The target is an endonuclease domain-containing protein from Streptomyces.

Target sequence: MRVPPRARAWLPLLDPRSGSPAETIARLRLHDAGLRPVAQATLRTASGRTLRPDFLFRAQGLVVEVEGYTFHGTRDAHASDLRRFNELQSCPEVRRILRFTATEVFRNPDRFVAEVRAALAELEG

Starting antibody Fv, with heavy (HC) and light (LC) chains each numbered sequentially: VH: QVQLQESGPGLVKPSQTLSLTCSFSGFSLSPSRVSFGWIRQPSGKGLEWLAHINGYGIINYNPSLKSRLTISKDTSKNQVSLKITSVTAADTAVYFCAHDKFNRTIYAYWGQGTLVTVSS VL: DIQMTQSTSSLSASVGDRVTITCRASQSVSGKLNWYQQKPGKAVKLLIYYADKLQSGVPSRFSGSGSGTDYTLTISSLQQEDFATYFCQQSLSAPATFGQGTKLEIK

Here is the predicted structure of the unmutated complex.
Amino acid sequence: MRVPPRARAWLPLLDPRSGSPAETIARLRLHDAGLRPVAQATLRTASGRTLRPDFLFRAQGLVVEVEGYTFHGTRDAHASDLRRFNELQSCPEVRRILRFTATEVFRNPDRFVAEVRAALAELEG
Amino acid sequence: QVQLQESGPGLVKPSQTLSLTCSFSGFSLSPSRVSFGWIRQPSGKGLEWLAHINGYGIINYNPSLKSRLTISKDTSKNQVSLKITSVTAADTAVYFCAHDKFNRTIYAYWGQGTLVTVSS
Amino acid sequence: DIQMTQSTSSLSASVGDRVTITCRASQSVSGKLNWYQQKPGKAVKLLIYYADKLQSGVPSRFSGSGSGTDYTLTISSLQQEDFATYFCQQSLSAPATFGQGTKLEIK
Repeated sequence: MRVPPRARAWLPLLDPRSGSPAETIARLRLHDAGLRPVAQATLRTASGRTLRPDFLFRAQGLVVEVEGYTFHGTRDAHASDLRRFNELQSCPEVRRILRFTATEVFRNPDRFVAEVRAALAELEG
Repeated sequence: QVQLQESGPGLVKPSQTLSLTCSFSGFSLSPSRVSFGWIRQPSGKGLEWLAHINGYGIINYNPSLKSRLTISKDTSKNQVSLKITSVTAADTAVYFCAHDKFNRTIYAYWGQGTLVTVSS
Repeated sequence: DIQMTQSTSSLSASVGDRVTITCRASQSVSGKLNWYQQKPGKAVKLLIYYADKLQSGVPSRFSGSGSGTDYTLTISSLQQEDFATYFCQQSLSAPATFGQGTKLEIK
């Protein structure tokens, strides 16, 4: 795990609802940029199953997923990612899904925010 | 503005591998998150979907052609490529690349197409 | 595979006419039906997605409707530039299949 320069970024890692350091940093960067995803959002798939996206912008139908800082090179991890993507796509209120790597969030947080803003703008137009 | 441009060999001999490249630009998203498909059209005929690569690396192929197809994306070159092995005259067509809007197989932007002829 | 059928391969019309083009799926596609316009020498253009949603920059004379297996593209007042071939395409499941096309010709 890469530690961000500011020590206060570590405080959300103690939150049992936080999934990963990259998700924690993403949440802080979205907040600093004035973006407000729905807190503790849930979604219902077409089959009625409940999913918890990392970030949901409900008005626009944007899901943002941040890959945890764990290795995803195994076949089982890849198959799990495909199933999650397909389940999220099946949710009636989901219009778009963006997925970022931990590296992207840690190394290029301004671009991460800019891409989220661009997706929101496209969905609103 | 979004732009897509196919390039290909023009002429390919039977049994060889056909290689196509689509250069893309004008997206606000990182190339790694942009989704594409390949579609072909034989002369005077309809459109046949070949393959799709989405912004999460999920790949789908037309099952009737799957063993012969390979789609890939080179984000450093802003290119999407398609290879078709063991070509025959039936592979003669105009080949299009297209951008999949919302990762839902909705092709919002298309290239102009490139003609590939398979002939001895 | 879901087969898409456009029963009319060619249709003649005059400028100003109201034109409908139909598309039938071999099974329900649950509204996940798109329409494209193809003209010789030009890039294929998305017109309608998910049955009735108009793509940005497409004139409002184009509209789509339908559900289940039966879908319609309507041009409310045909213009000179609308003479083209129109394809439907389902996006419910892979492979994403297209109809055979309907060529709209000047009468």

All structures here are computed, and every verdict on binding is a prediction drawn from the modeled interface rather than a measurement.

The first mutant, HC p.Arg33Ser, scores far below the starting design, which remains the template. In CDR-H1, Arg33 forms salt bridges with target Glu104 and Glu115, hydrogen-bonds to the Arg99 backbone and lies against Phe100. Serine has neither the charge nor the reach for this, and the mutant cannot be placed reliably on the target.

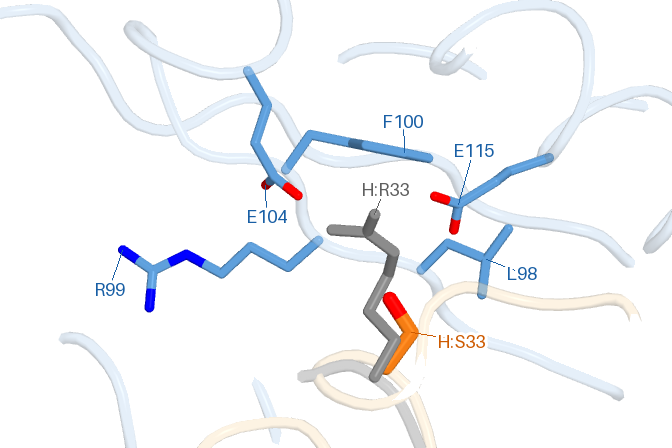
HC p.Arg33Ser laid onto the earlier pose, with the old side chain gray, the new one orange, and target Arg99, Phe100, Glu104 and Glu115 blue. These views use one predicted model apiece and draw its polar contacts as dashes; the text follows the consensus of the predictions, so the two can differ.

HC p.Arg33Thr is predicted to bind far worse, again without a dependable pose. Threonine adds a methyl group but is still short and uncharged, so it presumably leaves both target glutamates without their partner.

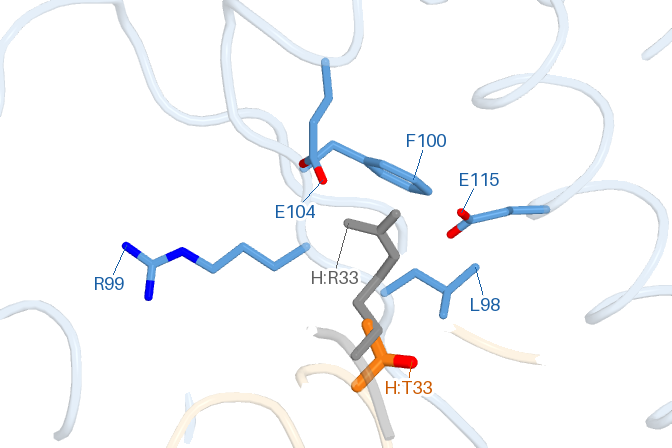
HC p.Arg33Thr beside target Phe100, Glu104 and Glu115.

HC p.Val34Leu is predicted to be beneficial and becomes the template. Neither side chain makes a lasting target contact from this CDR-H1 position, but packing against target Leu98 passes from HC Tyr56 to HC Arg33. The larger leucine may act indirectly, by adjusting how the loop presents its arginine.

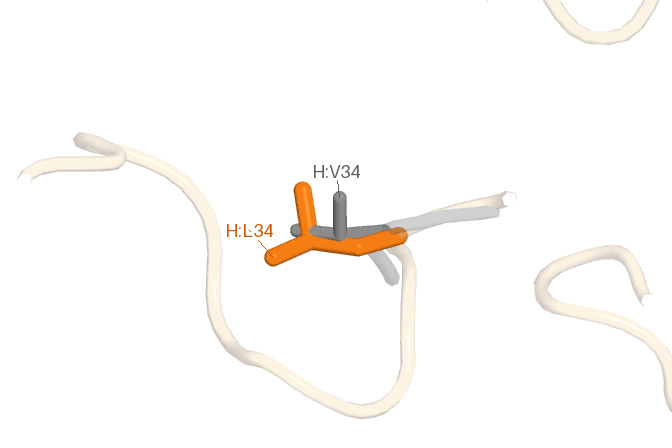
HC p.Val34Leu, with no target residue near enough to show.

In CDR-H3, HC p.Asn103Arg gives a much poorer predicted binder. The template's Asn103 hydrogen-bonds through its backbone to target Gln89, whereas the mutant's placement is too uncertain to assign contacts. A long cationic side chain may be hard to accommodate near target Arg96.

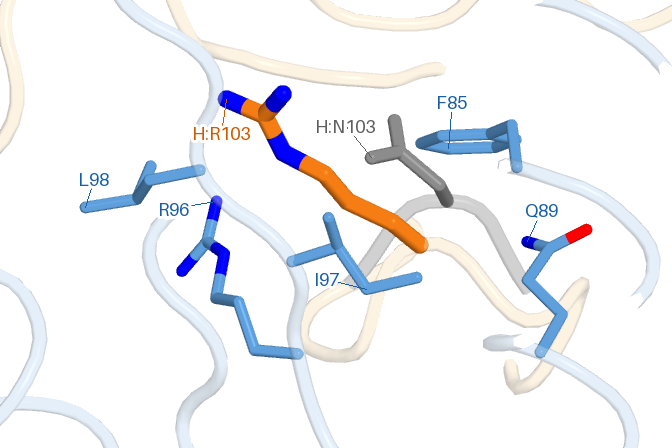
HC p.Asn103Arg among target Phe85, Gln89, Arg96 and Ile97.

HC p.Asn103Leu scores below the template. Leucine trades the Gln89 hydrogen bond for hydrophobic contact with target Phe85 and Ile97, and the antibody shifts. LC Lys32, LC Tyr50 and HC Tyr56 pick up target Pro92, Arg95 and Leu98, respectively, while HC Leu29 and Ser30 release Glu115 and HC Arg33 leaves Leu98. The new packing apparently does not repay the rearrangement.

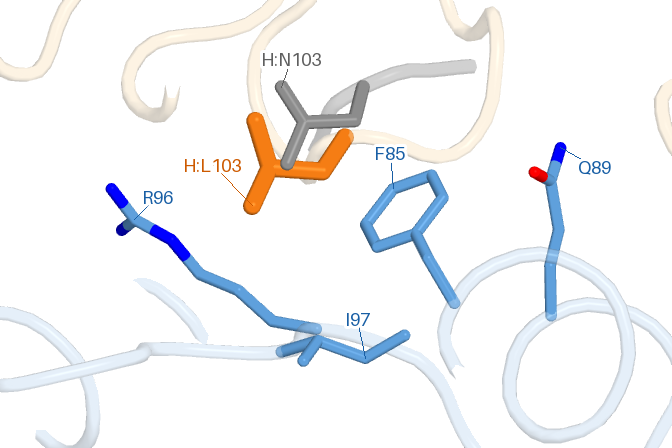
HC p.Asn103Leu with target Phe85, Gln89, Arg96 and Ile97.

HC p.Arg33Ser, now on the Leu34 template, is predicted to be severely damaging. The arginine it removes touches target Leu98 as well as Arg99, Phe100 and both glutamates, and no convincing pose emerges with serine. The neighboring leucine evidently cannot compensate.

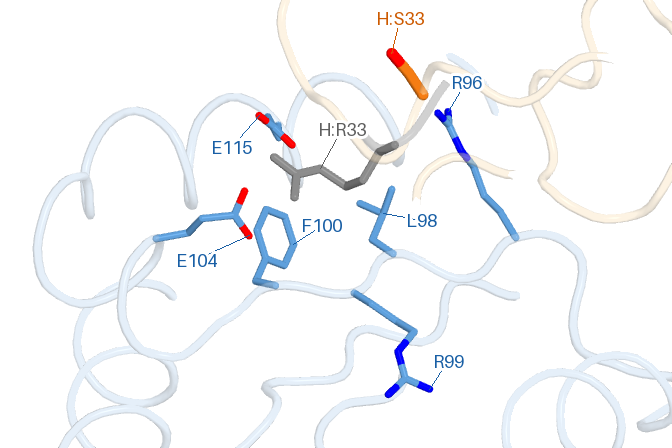
HC p.Arg33Ser in the Leu34 background, facing target Leu98, Glu104 and Glu115.

With HC p.Arg33Trp, the design scores far below the template and its position on the target is unresolved. Tryptophan offers ample surface and a hydrogen-bond donor, but cannot form salt bridges. Together with serine and threonine, it suggests that this site needs a positive charge on a long, flexible arm.

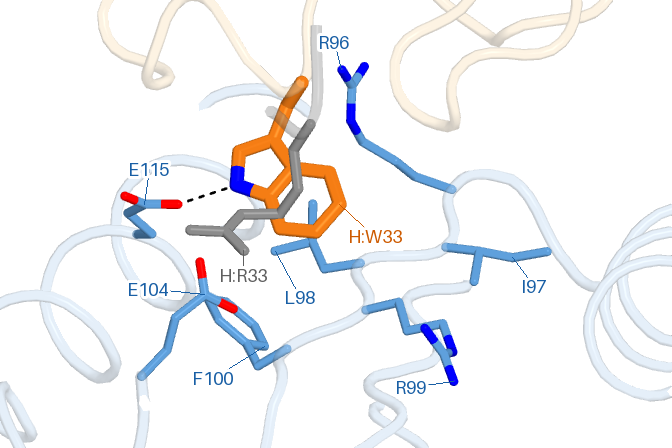
HC p.Arg33Trp near target Leu98, Phe100, Glu104 and Glu115.

HC p.Phe102His is predicted to be deleterious. This CDR-H3 phenylalanine rests against target Arg96, Glu122 and Leu123, while the histidine mutant yields no trustworthy pose. A smaller, more polar ring is probably a poorer match for the leucine and the aliphatic stems of the charged residues.

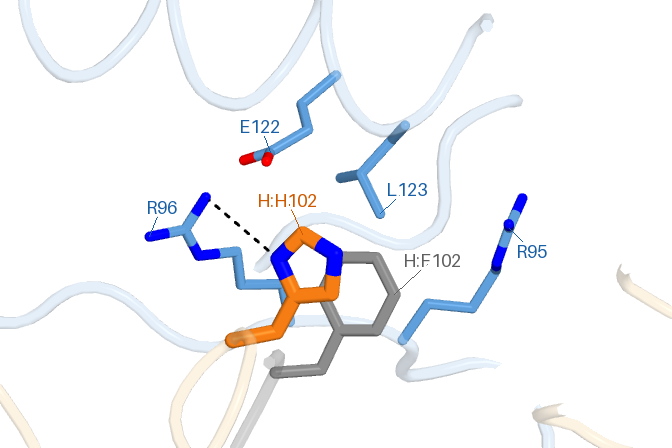
HC p.Phe102His alongside target Arg96, Glu122 and Leu123.

The double mutant HC p.Asn103Asp with LC p.Gly31Asp is predicted to bind better, and both changes enter the template. HC Asp103 keeps the backbone hydrogen bond to target Gln89. In CDR-L1, where glycine had no stable contact, Asp31 forms a salt bridge with target Arg95. The pose moves: HC Arg104 gains a hydrogen bond to Gln89, LC Ser30 meets Pro92, and HC Tyr56 takes Leu98 back from HC Arg33, while HC Leu29 and Ser30 lose Glu115. Negative charge plausibly suits the target's basic Arg95–Arg96 stretch, though neither change can be credited alone.

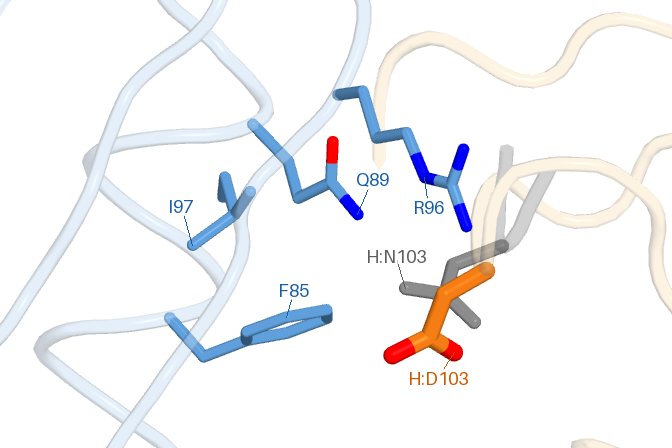
HC p.Asn103Asp with target Phe85, Gln89, Arg96 and Ile97.

HC p.Tyr56Val, in CDR-H2, makes a poorer predicted binder. Tyrosine covers target Leu98 and Arg99, but valine reaches only Arg99. As the antibody resettles, HC Arg33 gains contacts with Arg99, Phe100 and Glu115, and HC Arg104 loses a hydrogen bond to Gln89. The broad aromatic surface seems to be worth more than those gains.

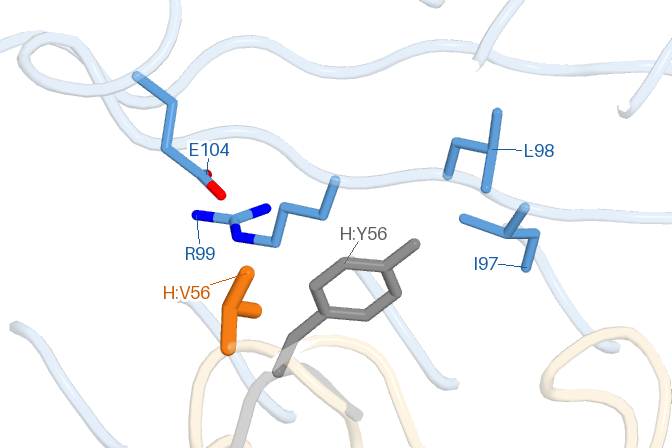
HC p.Tyr56Val next to target Ile97, Leu98 and Arg99.

LC p.Leu92Tyr is predicted to bind worse. The CDR-L3 leucine sits against target Ser90, whereas tyrosine only grazes Ser90 and Ala46. The larger, rigid ring may fit awkwardly here.

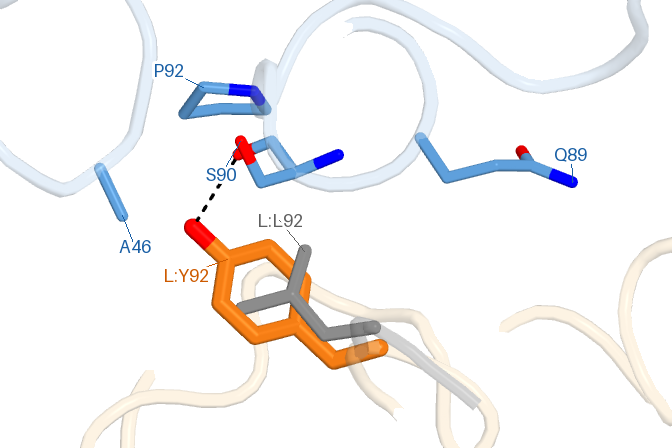
LC p.Leu92Tyr near target Ala46, Gln89, Ser90 and Pro92.

HC p.Arg104Leu scores above the template and is carried forward. Arginine contacts target Gln89 and hydrogen-bonds to its side chain and to the backbones of Gln89 and Val94. Leucine instead nestles among Gln89, Val94, Arg95, Arg96 and Ile97. Around it, Gln89 loses its bond to HC Asp103 but gains bonds with HC Thr105 and LC Lys32, and HC Arg33 picks up Phe100. LC Lys32 gives up its bond to the Pro92 backbone, and the salt bridge from LC Asp31 to Arg95 disappears. The likely benefit is broader nonpolar packing, with less positive charge beside the target's arginines.

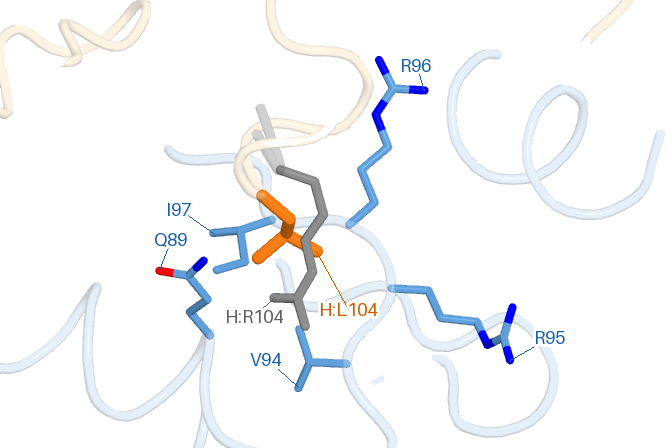
HC p.Arg104Leu amid target Gln89, Val94, Arg95, Arg96 and Ile97.

Together, HC p.Asn54Asp and HC p.Ile58Asp are predicted to be damaging. In the template's CDR-H2, Asn54 only brushes target Phe85, and Ile58 leans on Asp81 and Leu82. Both aspartates form salt bridges with target Arg99, but Asp58 also lies close to the negative Asp81. HC His52 gains contact with Phe85 as HC Asn60 loses Leu82. Repulsion and lost helix packing may outweigh the new ion pairs, although the two changes cannot be separated.

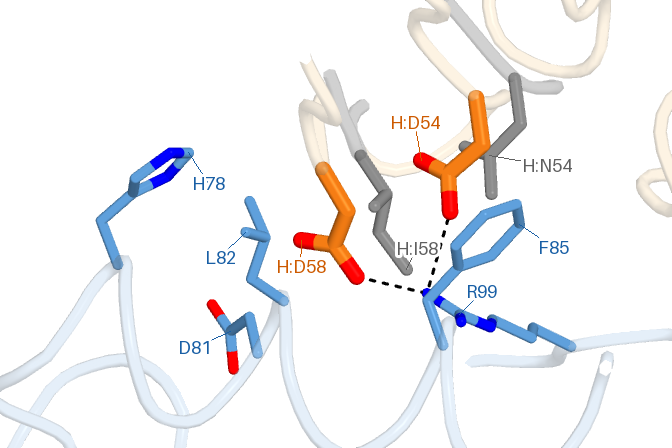
HC p.Asn54Asp and p.Ile58Asp with target Asp81, Leu82, Phe85 and Arg99.

HC p.Asp100Gly is predicted to be neutral, so the template keeps its aspartate. Neither residue consistently touches the target from this CDR-H3 position. HC Leu104 exchanges target Val94 and Arg95 for Phe85, and HC Arg33 loses Phe100, with little apparent net effect.

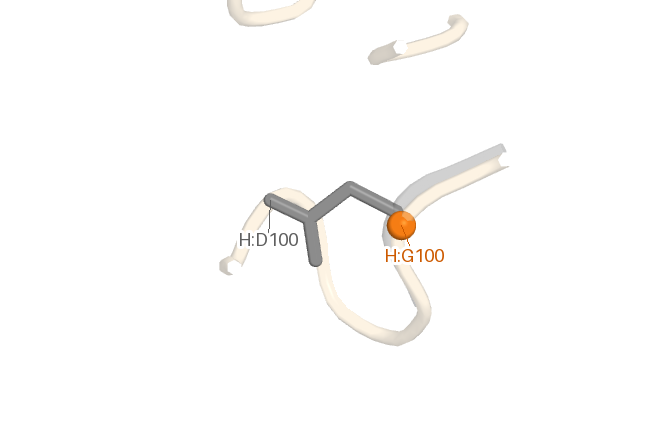
HC p.Asp100Gly, with no target residue within drawing range.

LC p.Leu92Thr is predicted to be tolerated, scoring about level with the template, and is not adopted. Leucine contacts target Ala46 and Ser90, while threonine just skims Gln89 and Ser90. Since this packing seems dispensable, tyrosine's penalty may come from its bulk, though the contacts do not establish that.

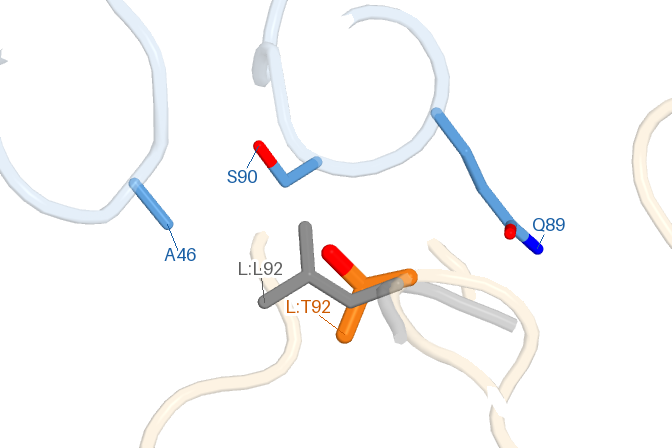
LC p.Leu92Thr beside target Ala46, Gln89 and Ser90.

The best design combines HC p.Val34Leu, p.Asn103Asp and p.Arg104Leu with LC p.Gly31Asp. It is predicted to bind far better than the start, with a confidently modeled interface.

Its sequence: VH: QVQLQESGPGLVKPSQTLSLTCSFSGFSLSPSRLSFGWIRQPSGKGLEWLAHINGYGIINYNPSLKSRLTISKDTSKNQVSLKITSVTAADTAVYFCAHDKFDLTIYAYWGQGTLVTVSS VL: DIQMTQSTSSLSASVGDRVTITCRASQSVSDKLNWYQQKPGKAVKLLIYYADKLQSGVPSRFSGSGSGTDYTLTISSLQQEDFATYFCQQSLSAPATFGQGTKLEIK

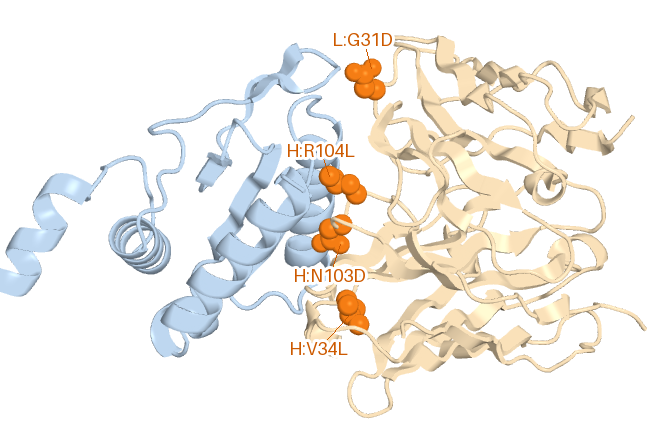
The whole final complex, with the target pale blue, the antibody pale orange and side chains that differ from the start as orange spheres.

Against this target, the predictions favor a binder that grips the Arg96–Phe100 strand and its flanking helices. They call for arginine at HC 33 to pair with target Glu104 and Glu115, tyrosine at HC 56 over Leu98 and Arg99, phenylalanine at HC 102 against Arg96 and Leu123, and leucine at HC 104 between Gln89 and Ile97. Leucine at HC 34 appears to help indirectly, and aspartates at HC 103 and LC 31 are favored as a pair, while HC 100 accepts glycine and LC 92 accepts threonine. The predictions argue against uncharged replacements at HC 33, smaller substitutes for the two aromatics, arginine or leucine at HC 103, tyrosine at LC 92, and paired acids at HC 54 and 58 near target Asp81.